Client: A tryptophan on a strand, with two arginines nearby, marks this site on a DUF5615 domain-containing protein from the Terrabacteria group.

The target is: MRLLLDEHFSTAIAEQLRKRGHDVIAAAALAELRHRDDAEVLVWATAQRRVVVTEDAADYLVLHEQYLSRGLRHRGIVLTSARRFPRSRAGIGRLVRALDGLLKSRPADDSLVADVLWL

The starting nanobody is: QVQLVESVGGLVQPGDSLRLSCAASGPTDRILLTAWFRQVPGKEREFVSHILLSGSPKYADSVEGRFTISRDSAKRTVYLQMNTLAPEDTAAYYCAAARSVRGIWYSEDRMDSWGQGTLVTVSS

Predicted structure:
Amino acid sequence: MRLLLDEHFSTAIAEQLRKRGHDVIAAAALAELRHRDDAEVLVWATAQRRVVVTEDAADYLVLHEQYLSRGLRHRGIVLTSARRFPRSRAGIGRLVRALDGLLKSRPADDSLVADVLWL
Amino acid sequence: QVQLVESVGGLVQPGDSLRLSCAASGPTDRILLTAWFRQVPGKEREFVSHILLSGSPKYADSVEGRFTISRDSAKRTVYLQMNTLAPEDTAAYYCAAARSVRGIWYSEDRMDSWGQGTLVTVSS
């Protein structure tokens, strides 16, 4: 399974997950996603066969509904919260471990197609 | 565990309105969808309406235009405003909630929590 962390996540999180052998990229590291809205990020991630990781549950639920109403299927949306994963050193470490666990438990690239779930 | 409690239903006349509430308690911050279903005795439970965390509503064809779903996040409560009630609306009404969605998001098999139900009777 391949991830795209949305623009609100540090590139360091993607780097730590790559060191663990995972295919993870951060939107913050990609010039083509700079200043893109959530809809454009989801379209790009879907074309790249990547699951989106985001804190923006409300916006991505709307996009999920829109995708399905058009007969389209995204590769998955994983929701996080700043309450569970604050931007402290400890919170970032917990986020990296939770994403590592998710990636290890779901090795198939299509494991989360058309799914929206909390990390 | 999320707990869901429906308001007391009632006996009403055709053409009347009634508002149901569904109060949520427990770990409610991860609810992505709250829904209403209804069941006439001896029949399968059927979808009535749902509301996403985003506020986006959906309705069954049989109630669209007459029923309105809404959410008060401060009170952790979802409402179903039922207008122009008819005898065909007589059923047990159930509130349900989901913490994940996949594909067809109004399917009852995706609900993680259910209320106990409340009876609405529209006299004939």

Consultant: That is target Trp118, numbering sequentially along each chain. The structures and the effect of every mutation are computed predictions, not measurements.

Client: Do L52S, V101F and R110F together do anything to binding?

Consultant: Yes, they greatly weaken predicted binding. In CDR3, Val101 rests against target His64 and Val116, pairing backbones with the latter. Binder Leu52 only grazes the target, and Arg110 has no stable contact. The variant cannot be placed reliably; phenylalanine may be too bulky, but its effect isn't isolated.

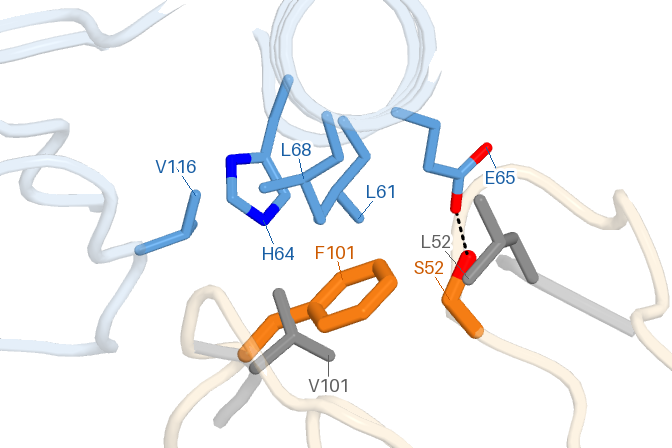
V101F and L52S near target Leu61, His64, Glu65 and Val116, with old side chains gray, new ones orange and target residues blue. Each close-up shows one of several predicted models, with close polar atoms joined by dashes; the discussion ignores those that don't recur across predictions.

Client: What happens to affinity with L53A, S54R and V101E?

Consultant: Predicted affinity falls sharply. In CDR2, Leu53 lies against target Leu61, and Ser54 against target Ala58. No dependable arrangement emerges afterward, perhaps because trimming a leucine and adding charges suits this largely nonpolar surface poorly.

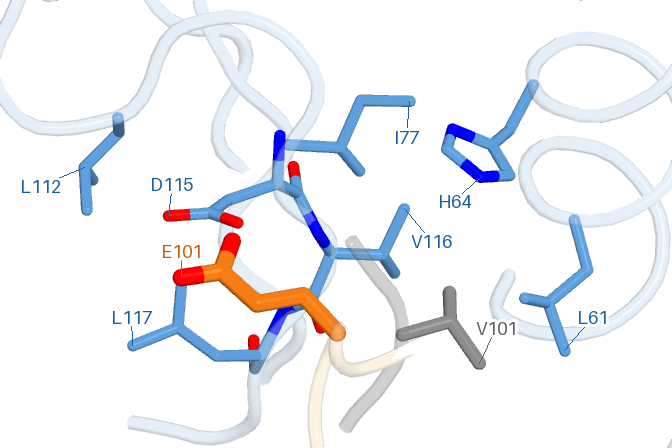
V101E overlaid on the parent's pose, near target Leu61, His64 and Val116.

Client: Tell me if L52S, W105P and M111Y compromise binding.

Consultant: Yes, modelled binding suffers badly, and the placement becomes uncertain. Binder Leu52 merely brushes target Leu61 and Glu65, while Trp105 and Met111 lack steady contacts, so the contacts don't explain it. Proline might distort CDR3.

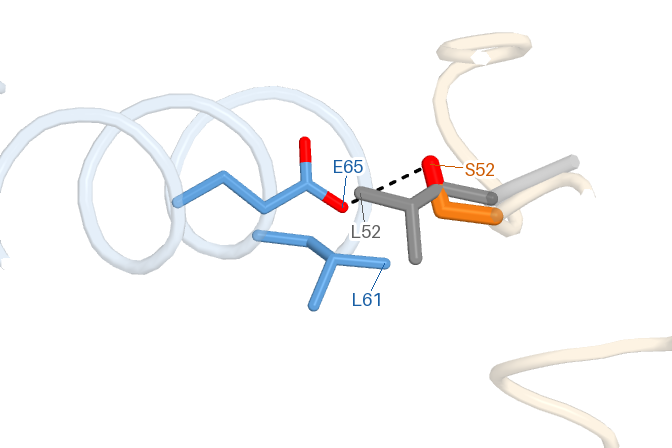
L52S beside target Leu61 and Glu65.

Client: Does D29N do anything at all?

Consultant: Not really, it's predicted to be neutral. Aspartate and asparagine both skim target Arg83 and Trp118 from CDR1, suggesting the charge contributes little. The parent sequence keeps Asp29.

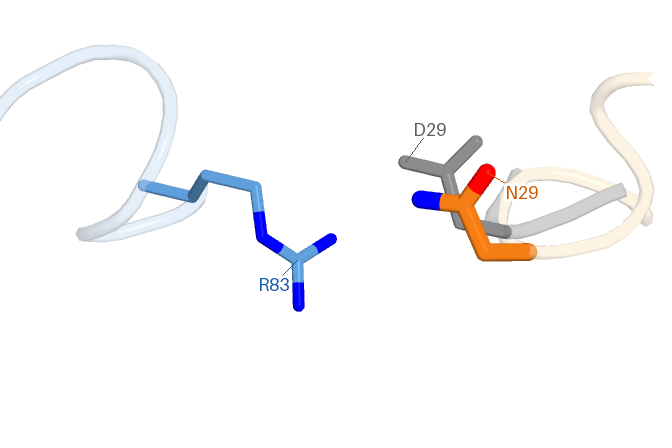
D29N beside target Arg83.

Client: What happens to affinity when S56L is introduced?

Consultant: Computed affinity holds steady. Ser56 in CDR2 hydrogen-bonds to target Glu65, whereas leucine leans on target Val62 and Glu65. It looks like an even trade of polar for nonpolar contact, and it isn't adopted here.

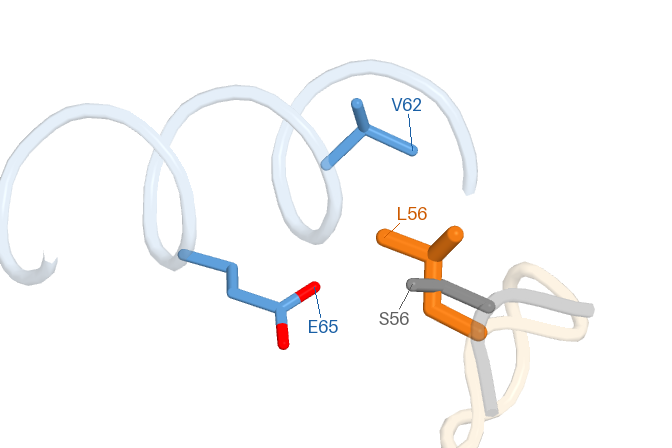
S56L beside target Val62 and Glu65.

Client: Does R102E compromise binding?

Consultant: Yes, severely, in the prediction. Binder Arg102 lies along target Asp115 and forms a salt bridge with it. Glutamate would put two negative charges together, which probably explains why no convincing complex forms.

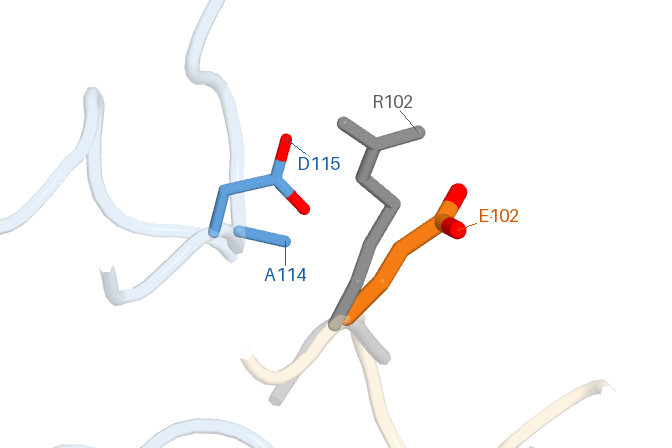
R102E beside target Ala114 and Asp115.

Client: Does S54Y make any difference?

Consultant: Yes, it weakens predicted binding. The binder's small Ser54 sits against Ala58 on a target helix. With tyrosine the docking is uncertain; the ring may lack room.

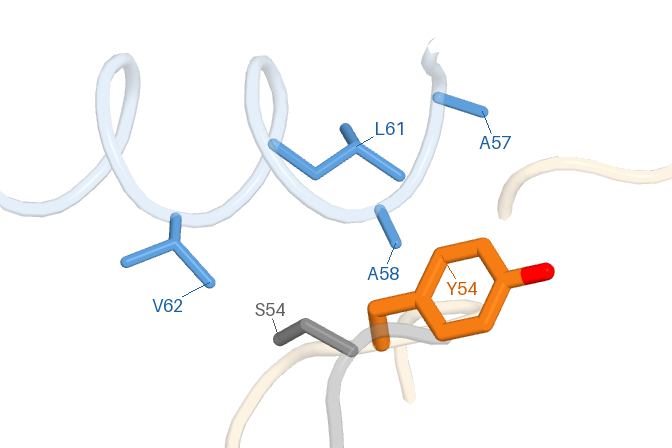
S54Y near target Ala57, Ala58, Leu61 and Val62.

Client: Where does affinity go with S54V, G103I and W105N?

Consultant: It is expected to fall steeply. Binder Gly103 makes a backbone hydrogen bond with target Ala114, and Ser54 meets target Ala58. Branched side chains could disturb either, but the new contacts are unresolved, and replacing binder Trp105 may matter too.

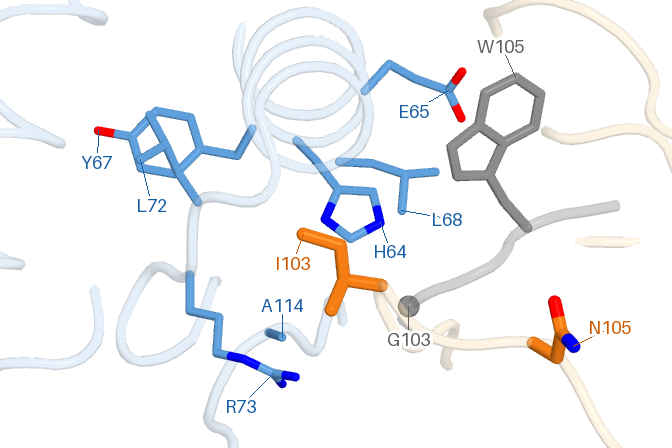
G103I and W105N near target His64, Leu68 and Ala114.

Client: Tell me if G103W alone compromises binding.

Consultant: Yes, predicted binding is weaker. With no trustworthy placement, the backbone bond to target Ala114 is in doubt. The loop may need glycine's small size or flexibility.

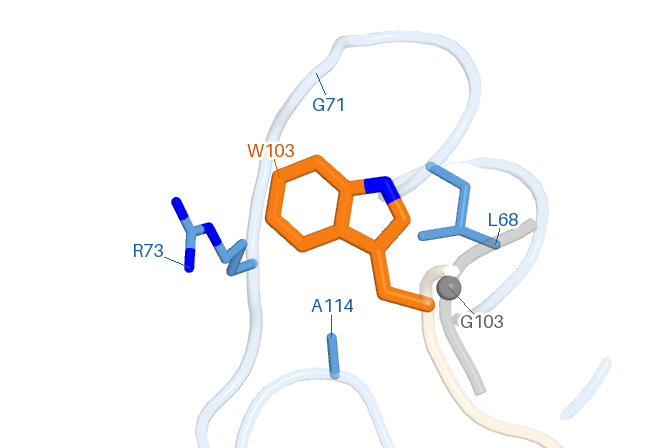
G103W near target Leu68, Arg73 and Ala114.

Client: Does G103D affect binding?

Consultant: Yes, it weakens modelled binding too, leaving the complex poorly defined despite target Arg73 nearby. Since aromatic and acidic replacements both lose ground, glycine's backbone freedom probably helps it reach target Ala114.

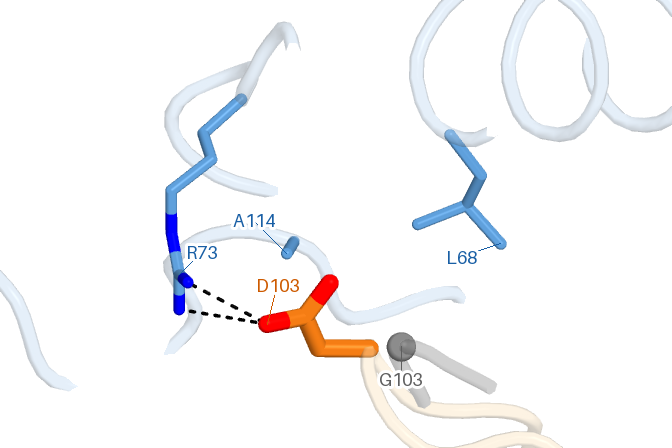
G103D near target Leu68, Arg73 and Ala114.

Client: What happens to affinity with L52I, R99W and V101H?

Consultant: Predicted affinity falls. Binder Leu52 is peripheral and Arg99 only brushes target Trp118, while Val101 fits against target His64 and Val116. Histidine may fit less well, though the variant's position is too uncertain to tell and the mutations aren't separated.

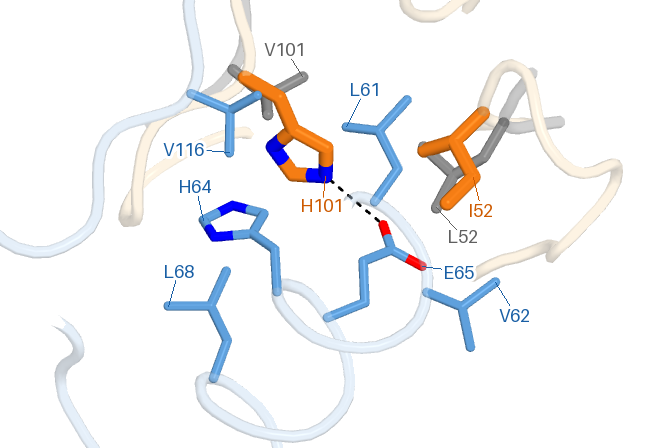
V101H and L52I near target Leu61, His64, Glu65 and Val116.

Client: Do S56G, R110W and M111Y compromise binding?

Consultant: Yes, the computed loss is large, with no clear bound arrangement. Glycine removes the binder hydroxyl facing target Glu65, but leucine does so harmlessly. Binder Arg110 and Met111 have no lasting contacts, so altered loop shape is a possible cause.

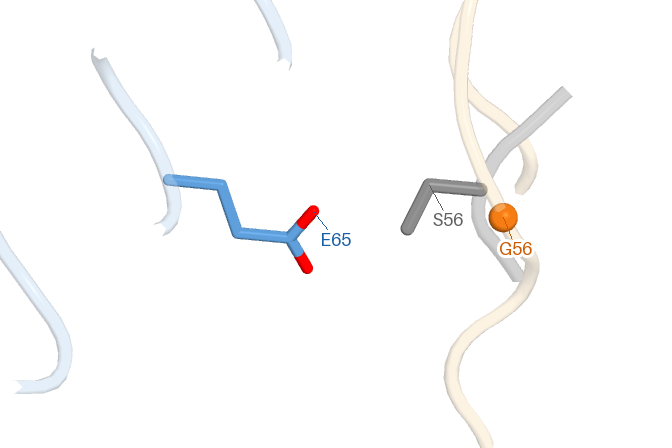
S56G overlaid on the parent's pose, beside target Glu65.

Client: Do R30M, S56L and S100R do anything to binding?

Consultant: Yes, they strengthen predicted binding, and this variant becomes the parent sequence. In CDR1, Arg30 sits close to the likewise positive target Arg84. Methionine removes that pairing and keeps both the packing and the backbone hydrogen bond with target Trp118, though a bond to target Leu119's backbone goes.

Binder Arg100 retains serine's contact with target Leu117 and adds a salt bridge to target Asp115, while approaching the positive target Arg106. Binder Leu56 covers target Val62 and Glu65, and binder Val101 loses its packing against target Val116. S56L alone is neutral, so better charge matching is a plausible explanation, but no single mutation can be credited.

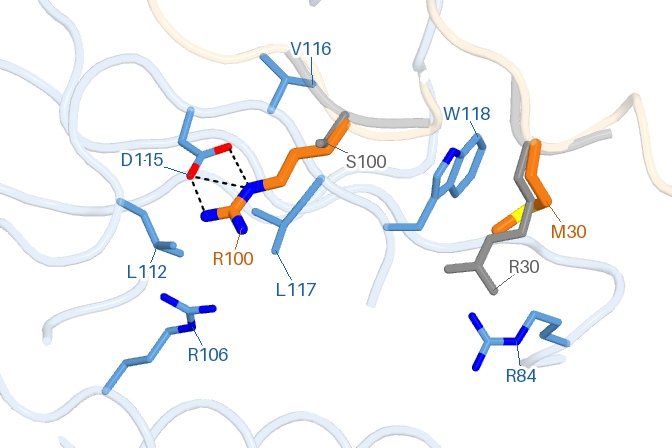
R30M and S100R near target Arg84, Arg106, Asp115, Leu117 and Trp118.

Client: What happens to affinity when L53V, R100F and R102G enter that parent sequence?

Consultant: Modelled affinity drops heavily. Binder Arg100 and Arg102 both form salt bridges with target Asp115, which neither replacement can do. That probably helps unsettle the complex, although shortening binder Leu53 may contribute.

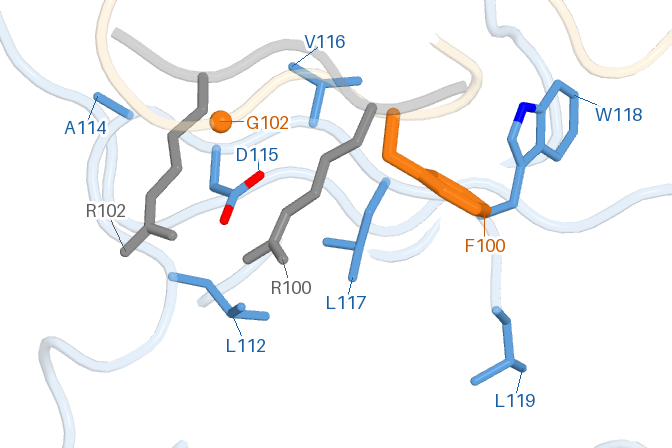
R100F and R102G overlaid on the parent's pose, near target Asp115 and Leu117.

Client: Tell me if Y106S compromises binding.

Consultant: It doesn't; it strengthens predicted binding and joins the parent sequence. Neither tyrosine nor serine here in CDR3 holds a steady target contact. Elsewhere, binder Ile104 gains contact with target Leu68, and binder Leu32 firms up against target Val116. The benefit seems indirect, perhaps from letting the loops settle.

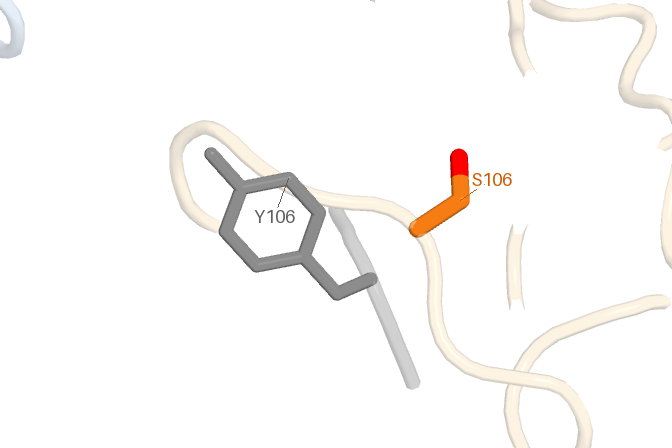
Y106S, with no target residue close enough to be drawn.

Client: Do M30S, L32F and S54D change binding?

Consultant: Yes, they are predicted to weaken it greatly, leaving no reliable fit. Binder Met30 lies against target Trp118, and Leu32 nestles among target Leu61, Leu79, Val116 and Trp118. Serine offers less nonpolar surface, phenylalanine may overfill the pocket, and aspartate brings charge beside target Ala58. Any could contribute.

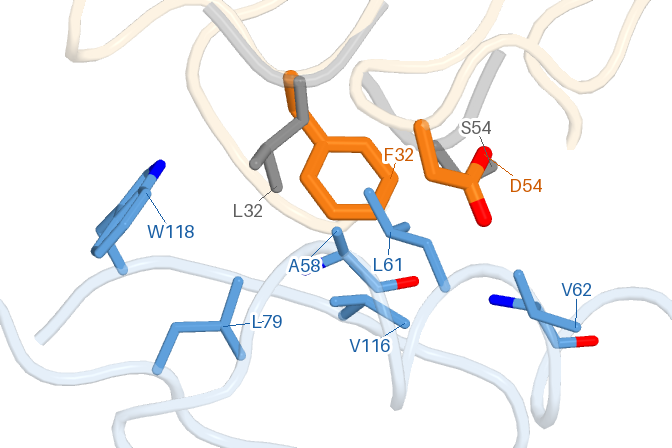
L32F and S54D overlaid on the parent's pose, near target Ala58, Leu61, Leu79 and Trp118.

Client: How does affinity respond to L53Y, K58P and R102Y?

Consultant: Expected affinity falls a long way. In this parent sequence, binder Leu53 only grazes target Ala57 and Leu61, but Lys58 and Arg102 form salt bridges with target Glu65 and Asp115, respectively. The variant has no settled placement, plausibly because both charges go and proline constrains the backbone.

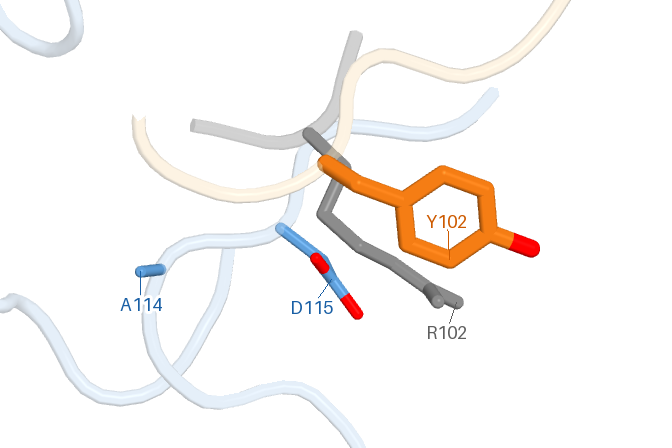
R102Y beside target Ala114 and Asp115.

Client: Which design comes out best overall?

Consultant: The one carrying R30M, S56L, S100R and Y106S. Its predicted binding is far better than the starting design's, with moderate confidence in the interface.

Its sequence is: QVQLVESVGGLVQPGDSLRLSCAASGPTDMILLTAWFRQVPGKEREFVSHILLSGLPKYADSVEGRFTISRDSAKRTVYLQMNTLAPEDTAAYYCAAARRVRGIWSSEDRMDSWGQGTLVTVSS

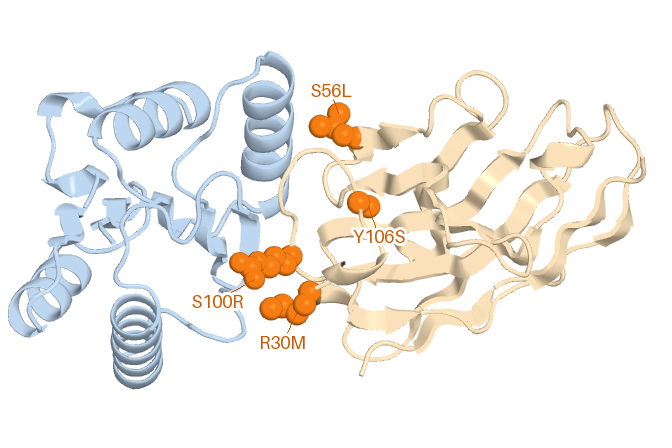
The whole complex, with the target pale blue, the binder pale orange and the side chains from R30M, S56L, S100R and Y106S as orange spheres.

Client: So what does this target want from a binder?

Consultant: The predictions favor nonpolar side chains around target Trp118, supplied by binder Met30 and Leu32, and positive ones facing target Asp115, supplied by Arg100 and Arg102. They favor compact Val101 and flexible Gly103 in CDR3, pairing backbones with target Val116 and Ala114.

Along the target helix, they favor a small binder Ser54 against Ala58, Lys58 opposite Glu65, and Ile104 against Leu68. Binder position 56 accepts serine or leucine, and position 106 does better with serine than tyrosine.

They argue against an acid at binder position 102, a large ring at 54 and replacing Gly103. Bulky or charged replacements for binder Val101 also look risky, though that evidence comes only from combined mutations.